Scientist: The target is a lipoyl-binding domain-containing protein from Anaerolineales, with the sequence: MIWLNGRTHQYERVLPRGGGAASLDVSLSATIPAVVADILVNVGDQVQDGDKLILLESMKMVIPIQAPYSGTVSAINCQKGESVQAGTPLIELDET

The starting minibinder is: SEEEQERVMREMPEEAIRHLLYRPFGSEELADKALRKVRTDPESRREFYEYLLFIARNGGRVRLPSGLIMDLRAVGDSLEFEVRRQ

In silico complex, binder last:
């Protein structure tokens, strides 16, 4: 179990590495059951570390999914209004 | 079920609930707001219960800042948990 409050990612002692298509990163997945409230980017967009990509709603509160590094959006795996479970990958980002 | 969700809110230590809400929301202020929603809003309570089931199915052990350890298990549609000192 890994905490995201100032802590490194689950697999992290060094930078995360991906196996080609995209680095799987828990910060690009739903952390709690939620509804997708908004998608702020499109496939092909260039984003910077910290940019908000998707807004989730859970417990009547908004949870932003932010880019963990700079990169290009390579896929969006959810739709506005969709209910997602914790652990669901939402978006893929190619690091640049 | 709603009865299970209410049982969990009664039996789980508040410290554990706050810790688990801190993780997705990232601050004590937001965790406190979420806790109030979970206590007063059935939909929020259901969402929290589903989160607990996810944790139970994915390792099930939570280390609390106080040093307590909580183990969660899903048994069918029911959640079981035990809190102990390390």
């Amino acid at each position: 179990m890994i905490w995201l409050n100032g802590r490194t990612h689950q697999y992290e002692r060094v930078l995360p590495r991906g196996g080609g298509a995209a680095s799987l990163d828990v910060s690009l997945s739903a952390t709690i059951p939620a509804v997708v409230a908004d998608i702020l980017v499109n496939v092909g967009d260039q984003v910077q570390d910290g940019d908000k990509l998707i807004l989730l709603e859970s417990m009547k509160m908004v949870i932003p999914i932010q880019a963990p590094y700079s990169g290009t959006v390579s896929a969006i795996n959810c739709q506005k209004g969709e209910s997602v479970q914790a652990g669901t990958p939402l978006i893929e980002l190619d690091e640049t | 079920s709603e009865e299970e969700q209410e049982r969990v809110m009664r039996e789980m230590p508040e410290e554990a609930i706050r810790h688990l809400l801190y993780r997705p929301f990232g601050s004590e202020e937001l965790a406190d707001k979420a806790l109030r929603k979970v206590r007063t809003d059935p939909e929020s309570r259901r969402e929290f219960y589903e989160y607990l089931l996810f944790i139970a199915r994915n390792g099930g052990r939570v280390r609390l800042p106080s040093g307590l350890i909580m183990d969660l298990r899903a048994v069918g549609d029911s959640l079981e948990f035990e809190v102990r000192r390390q």

All structures and effects on binding here come from computation, not measurement.

What does I55V do? The binder's Ile55, in helix 4, has no lasting contact with the target.

Colleague: Predicted binding is essentially unchanged, so the starting design remains the incumbent. The pose moves, but valine doesn't engage the target either.

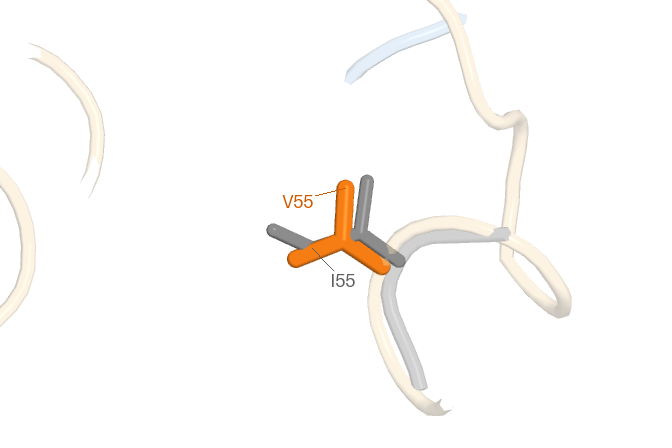
I55V, with the old side chain gray and the new one orange; target residues, blue in these close-ups, are too distant to appear. Dashes in these pictures mark polar contacts in a single prediction; the text follows the consensus of the predictions, so the two can differ.

Scientist: What about E3A+K37F+F54Y? Glu3 makes no steady contact, Lys37 rests against target Lys60, and Phe54 against target Ala86 and Gly87.

Colleague: The modelled interaction gets stronger, and this becomes the incumbent. Phe37 lies against target Met59, Lys60 and Met61, Tyr54 keeps the same partners, and Ala3 stays off the interface. Replacing a positive charge beside Lys60 with a ring suited to methionines plausibly helps, though no mutation is isolated.

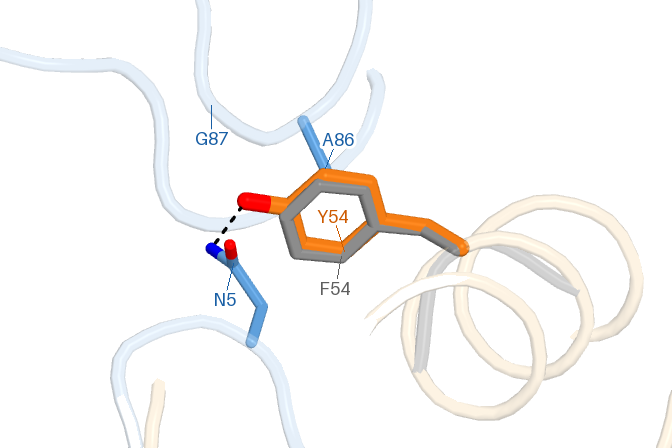
F54Y beside target Asn5, Ala86 and Gly87.

Scientist: Take Y51F+Y54E+R61P. Tyr51 sits on target Ile32 and Pro33, Tyr54 on Ala86 and Gly87, and the binder's Arg61 grazes target Met1.

Colleague: That candidate is predicted to bind worse. Phe51 keeps both partners, while Pro61 has none. Glu54 touches Ala86 and hydrogen-bonds to its backbone but loses Gly87. The bond may not repay the lost ring, and proline could also disturb the binder's first strand.

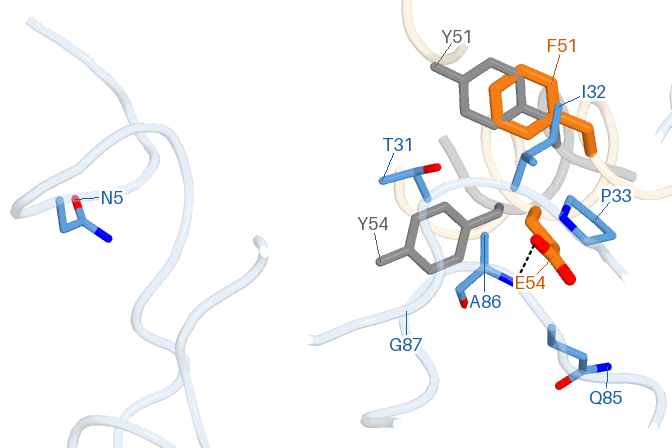
Y54E and Y51F near target Ile32, Pro33, Ala86 and Gly87.

Scientist: And H19Y+Y54E+R61Y? In the incumbent, His19 has no stable partner, Tyr54 covers target Ala86 and Gly87, and Arg61 skims target Met1.

Colleague: It comes out behind in the prediction. Tyr19 finds no partner, and Tyr61 reaches target Leu4. Glu54 again bonds to the Ala86 backbone, now touching Pro33 and Gln85, while the binder's Phe37 loses Met59. Y54E is common to both setbacks, which suggests this loop prefers a ring, but Arg61 also changes in both.

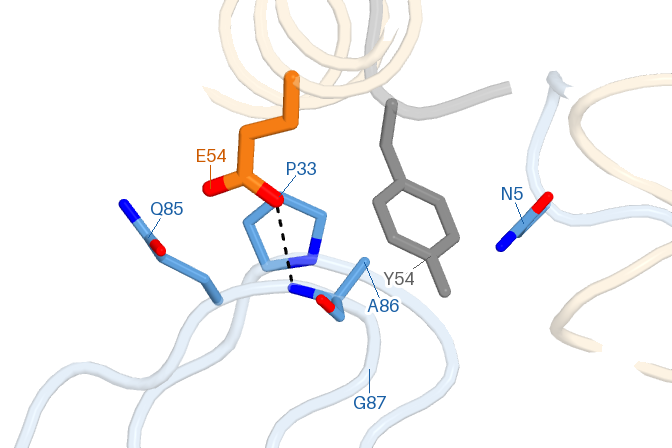
Y54E with target Pro33, Gln85, Ala86 and Gly87.

Scientist: How does A34L+E47D+I55V fare? Ala34 lightly brushes target Met59 and Met61, Glu47 hydrogen-bonds to the Met59 backbone, and Ile55 has no steady partner.

Colleague: It is expected to reduce affinity sharply, and no reliable pose emerges. I55V alone makes little difference, so suspicion falls on the others. Leucine may crowd the methionines, or the shorter aspartate may fail to reach the backbone.

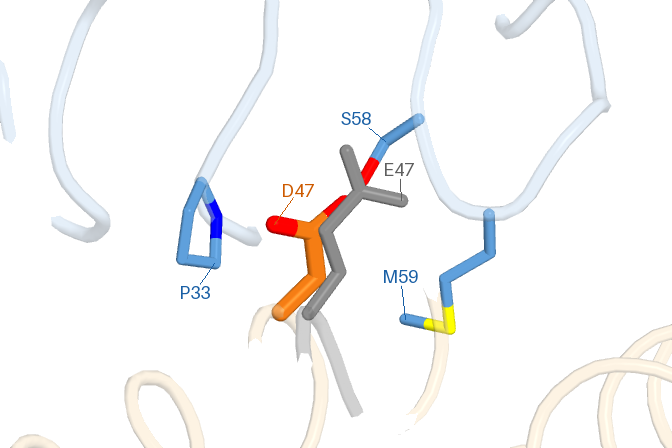
E47D near target Pro33, Ser58 and Met59.

Scientist: Consider R23W+F37L+Y51F. Arg23 leans on target Tyr11 and hydrogen-bonds to it, Phe37 spans Met59 through Met61, and Tyr51 meets Ile32 and Pro33.

Colleague: The modelled interaction gets weaker. Trp23 touches target Trp3 in place of Tyr11, Leu37 retains only Lys60, and Phe51 only Ile32. Losing a hydrogen bond and the methionine coverage could each contribute.

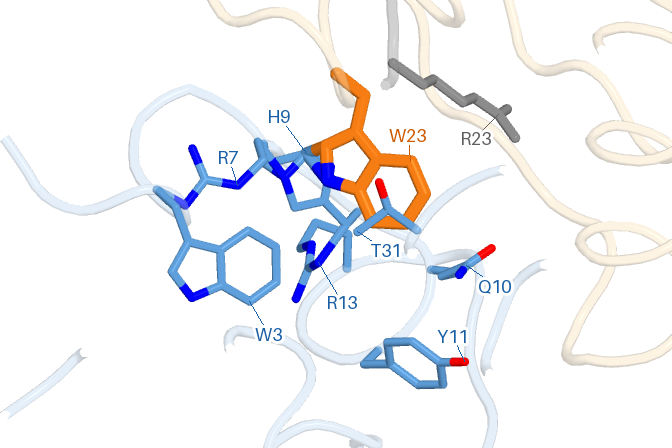
R23W among target Trp3, Arg7, His9 and Tyr11.

Scientist: What happens with Y22F+F25Y+N58V? Tyr22 makes no lasting contact, Phe25 nestles against target Met59, Met61 and Ile63, and Asn58 just grazes target Trp3.

Colleague: The combination is computed to be unfavorable. Tyr25 keeps Met61 and Ile63 and bonds to the backbone of target Ser58, but gives up Met59. Neither Phe22 nor Val58 engages the target. Perhaps satisfying the new hydroxyl draws the ring out of a good hydrophobic fit.

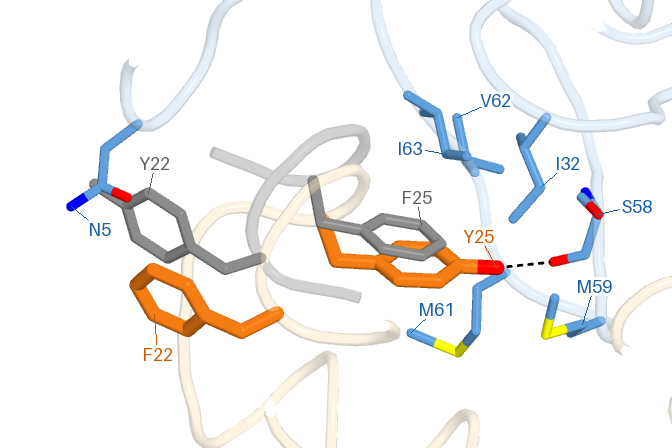
F25Y and Y22F, with target Ser58, Met59, Met61 and Ile63.

Scientist: And R23S+P24N+E50D? Arg23 has its hydrogen bond and contact with target Tyr11, Pro24 touches Ile32, and Glu50 lies along Pro33.

Colleague: Predicted binding worsens. Asn24 keeps Ile32 and adds a hydrogen bond to target Thr31, but Ser23 loses Tyr11 and Asp50 hardly reaches Pro33. The shorter side chains probably give up more than the new bond returns.

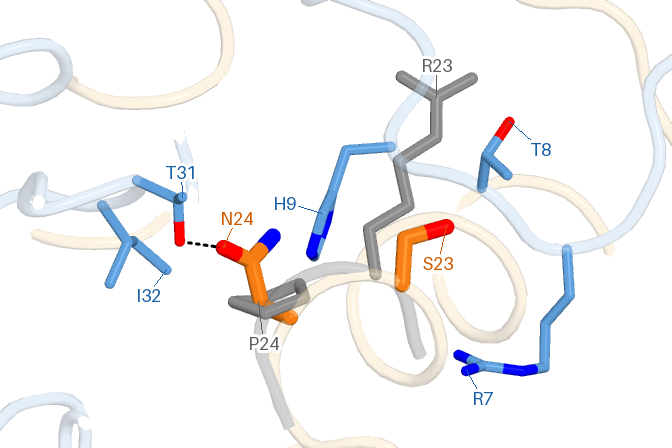
R23S and P24N near target Arg7, His9, Thr31 and Ile32.

Scientist: What about F48Y alone? The binder's Phe48 presses against target Met59.

Colleague: The prediction comes out about level, and the incumbent stays. Tyr48 still meets Met59, as does the binder's Ala34 in the shifted pose. The ring seems to do the work, with the hydroxyl simply tolerated.

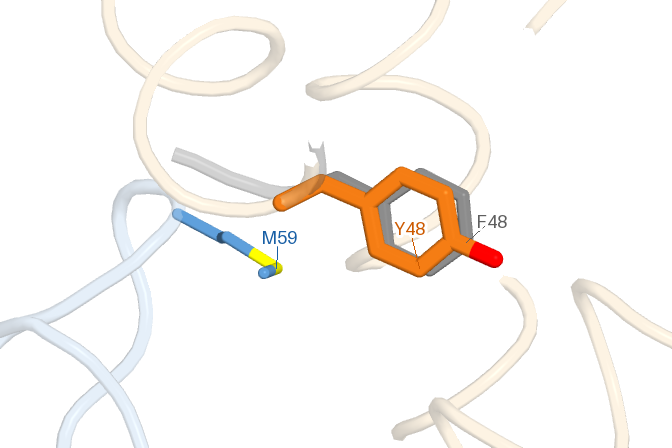
F48Y next to target Met59.

Scientist: Then L30R. Leu30, in the binder's helix 3, rests on target Met61.

Colleague: This is expected to enhance affinity, and it becomes the incumbent. Arg30 keeps the Met61 contact and hydrogen-bonds to the backbone of target Val62, while the binder's Glu47 now also lies against Met59. Arginine likely suits this strand because its hydrocarbon stem stands in for leucine while its tip donates a bond that leucine cannot.

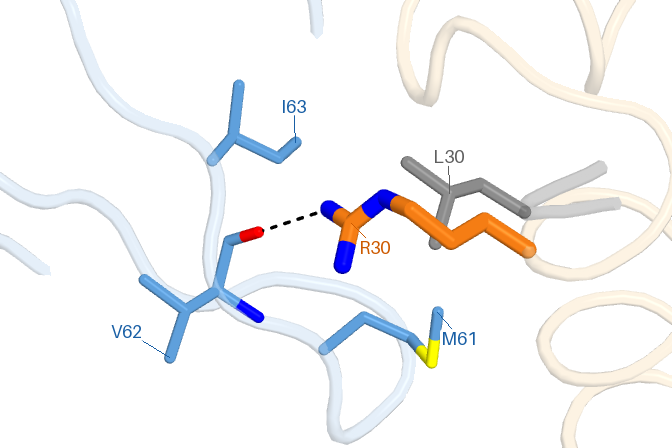
L30R alongside target Met61, Val62 and Ile63.

Scientist: How about L21A+V38A? The binder's Leu21 and Val38 both contact target Met59.

Colleague: The pair comes out ahead in the prediction and is carried forward. Ala21 loses steady contact, and Ala38 only brushes Met59. As the pose shifts, the binder's Asp41 meets target Lys60, and Tyr51 and Tyr54 reach Thr31, although Pro24 loses Ile32 and Phe37 loses Met59. Less bulk around Met59 may let the target settle differently, but the two mutations can't be credited separately.

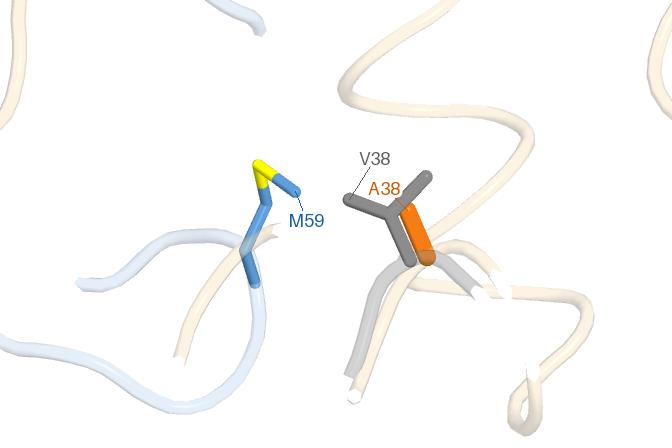
V38A beside target Met59.

Scientist: What does F48N+Y54L+G59L do? Phe48 contacts target Met59, Tyr54 covers Thr31, Ala86 and Gly87, and the binder's loop residue Gly59 has no steady partner.

Colleague: It is predicted to bind far worse, with no trustworthy pose to inspect. Removing the interface rings could explain that, as could restricting a loop that may need glycine's flexibility.

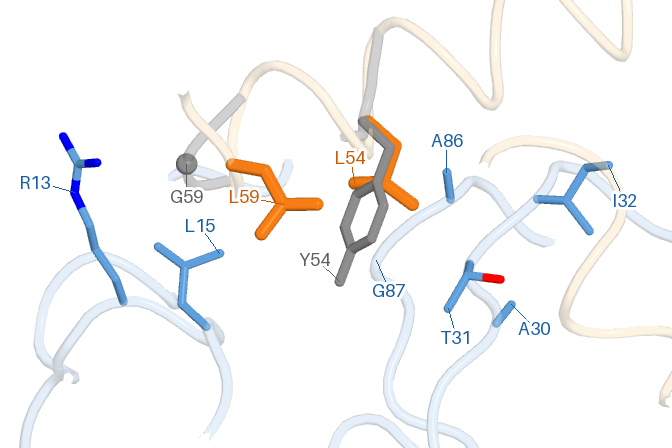
Y54L and G59L overlaid on the incumbent's pose, near target Thr31, Ile32, Ala86 and Gly87.

Scientist: And F25W+S44V+G59E? Phe25 sits against target Met59, Met61 and Ile63, Ser44 touches Met59, and the binder's Gly59 stays off the interface.

Colleague: The modelled interaction gets much weaker. Trp25 adds target Ile32, Val44 adds Lys60, the binder's Pro24 regains Ile32, and Glu59 finds no partner. However, Arg30 loses its bond to Val62, Ala34 loses Met59, and Phe37 loses Met61. The extra bulk may lever helix 3 away, though the glycine replacement is also suspect.

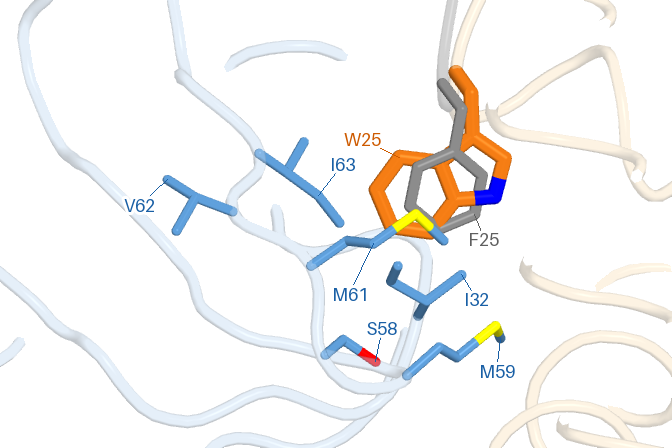
F25W among target Ile32, Met59, Met61 and Ile63.

Scientist: Take A38L+S44A. Ala38 skims target Met59, and Ser44 lies against it.

Colleague: That is computed to be strongly unfavorable, and the binder can't be placed with confidence. Leucine may overfill the space beside Met59, which would fit the earlier gain with smaller residues there. Losing Ser44's hydroxyl could matter too.

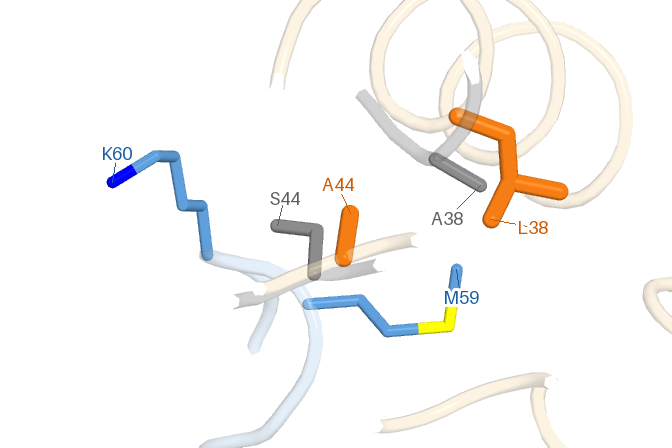
S44A and A38L overlaid on the incumbent's pose, by target Met59 and Lys60.

Scientist: What about E47F? Glu47 lies against target Met59 and hydrogen-bonds to its backbone.

Colleague: It is expected to reduce affinity. Phe47 touches target Pro33 and Ser58 instead. The binder's Pro24 regains Ile32, but Phe37 loses Met61 and Tyr54 loses Thr31. A phenyl ring cannot accept that backbone hydrogen bond, so this single mutation suggests the polar anchor matters more than added hydrophobic surface.

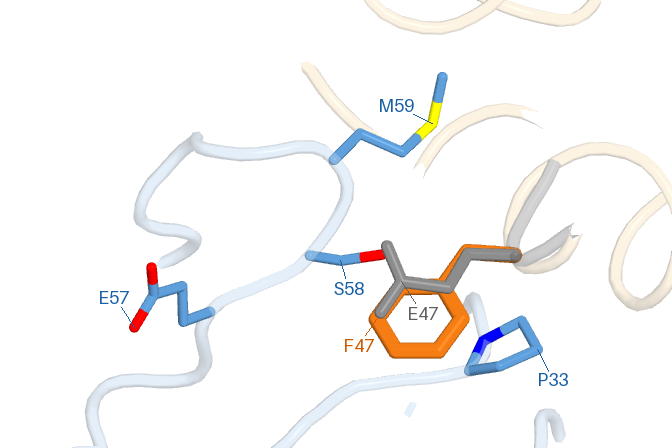
E47F near target Pro33, Ser58 and Met59.

Scientist: And K33R+F48M? Lys33 rests on target Met61, and Phe48 on Met59.

Colleague: The candidate falls behind in the prediction. Both new residues keep those partners. The binder's Pro24 and Phe25 pick up target Ile32 and Glu47 picks up Ser58, while Tyr54 loses Thr31. These contacts don't clearly explain the decline, though flexible methionine may support Met59 less well than a ring.

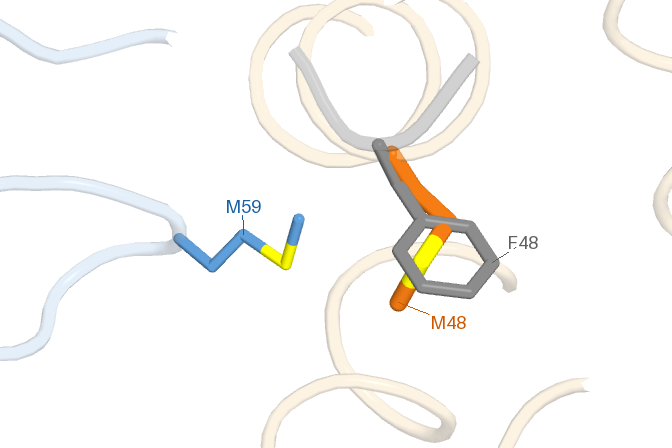
F48M next to target Met59.

Scientist: Which design is best overall?

Colleague: The one carrying E3A+L21A+L30R+K37F+V38A+F54Y, which has a confidently modelled interface and is predicted to bind far better than the start. Its sequence is: SEAEQERVMREMPEEAIRHLAYRPFGSEERADKALRFARTDPESRREFYEYLLYIARNGGRVRLPSGLIMDLRAVGDSLEFEVRRQ

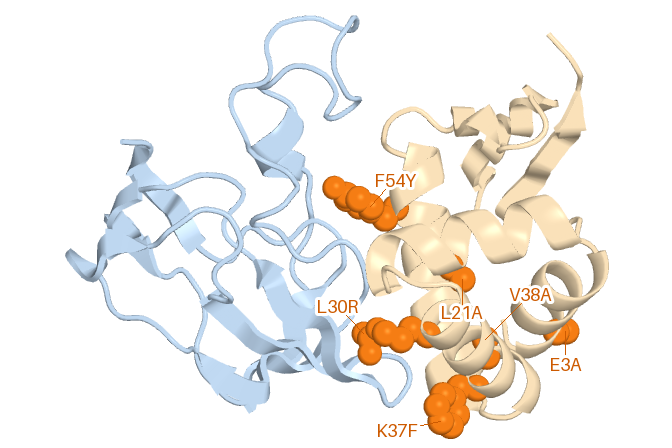
The whole final complex, with the target pale blue, the binder pale orange and side chains that differ from the start as orange spheres.

Scientist: So what does this target want from a binder?

Colleague: The predictions favor a hydrophobic cradle for target Met59, Met61 and Ile63. On the binder, that means phenylalanine at 25 and 37 and phenylalanine or tyrosine at 48, with Lys33 alongside Met61. They also favor small residues around Met59: alanine at 21, 34 and 38, and serine at 44.

Polar anchors complete the site. Arg30 bonds to the backbone of target Val62 and Glu47 to that of Met59, the placements best supported by single mutations, while Asp41 forms a salt bridge with Lys60. Nearby, the binder's Glu50 lies on target Pro33, Tyr51 on Thr31 and Ile32, and Tyr54 on Thr31, Ala86 and Gly87.

The predictions argue against crowding Met59, trading interface rings for smaller or charged side chains, and replacing the binder's Glu47 or loop Gly59, though most of these warnings rest on combined mutations. A new hydrogen bond looks most useful when the existing hydrophobic contact survives with it.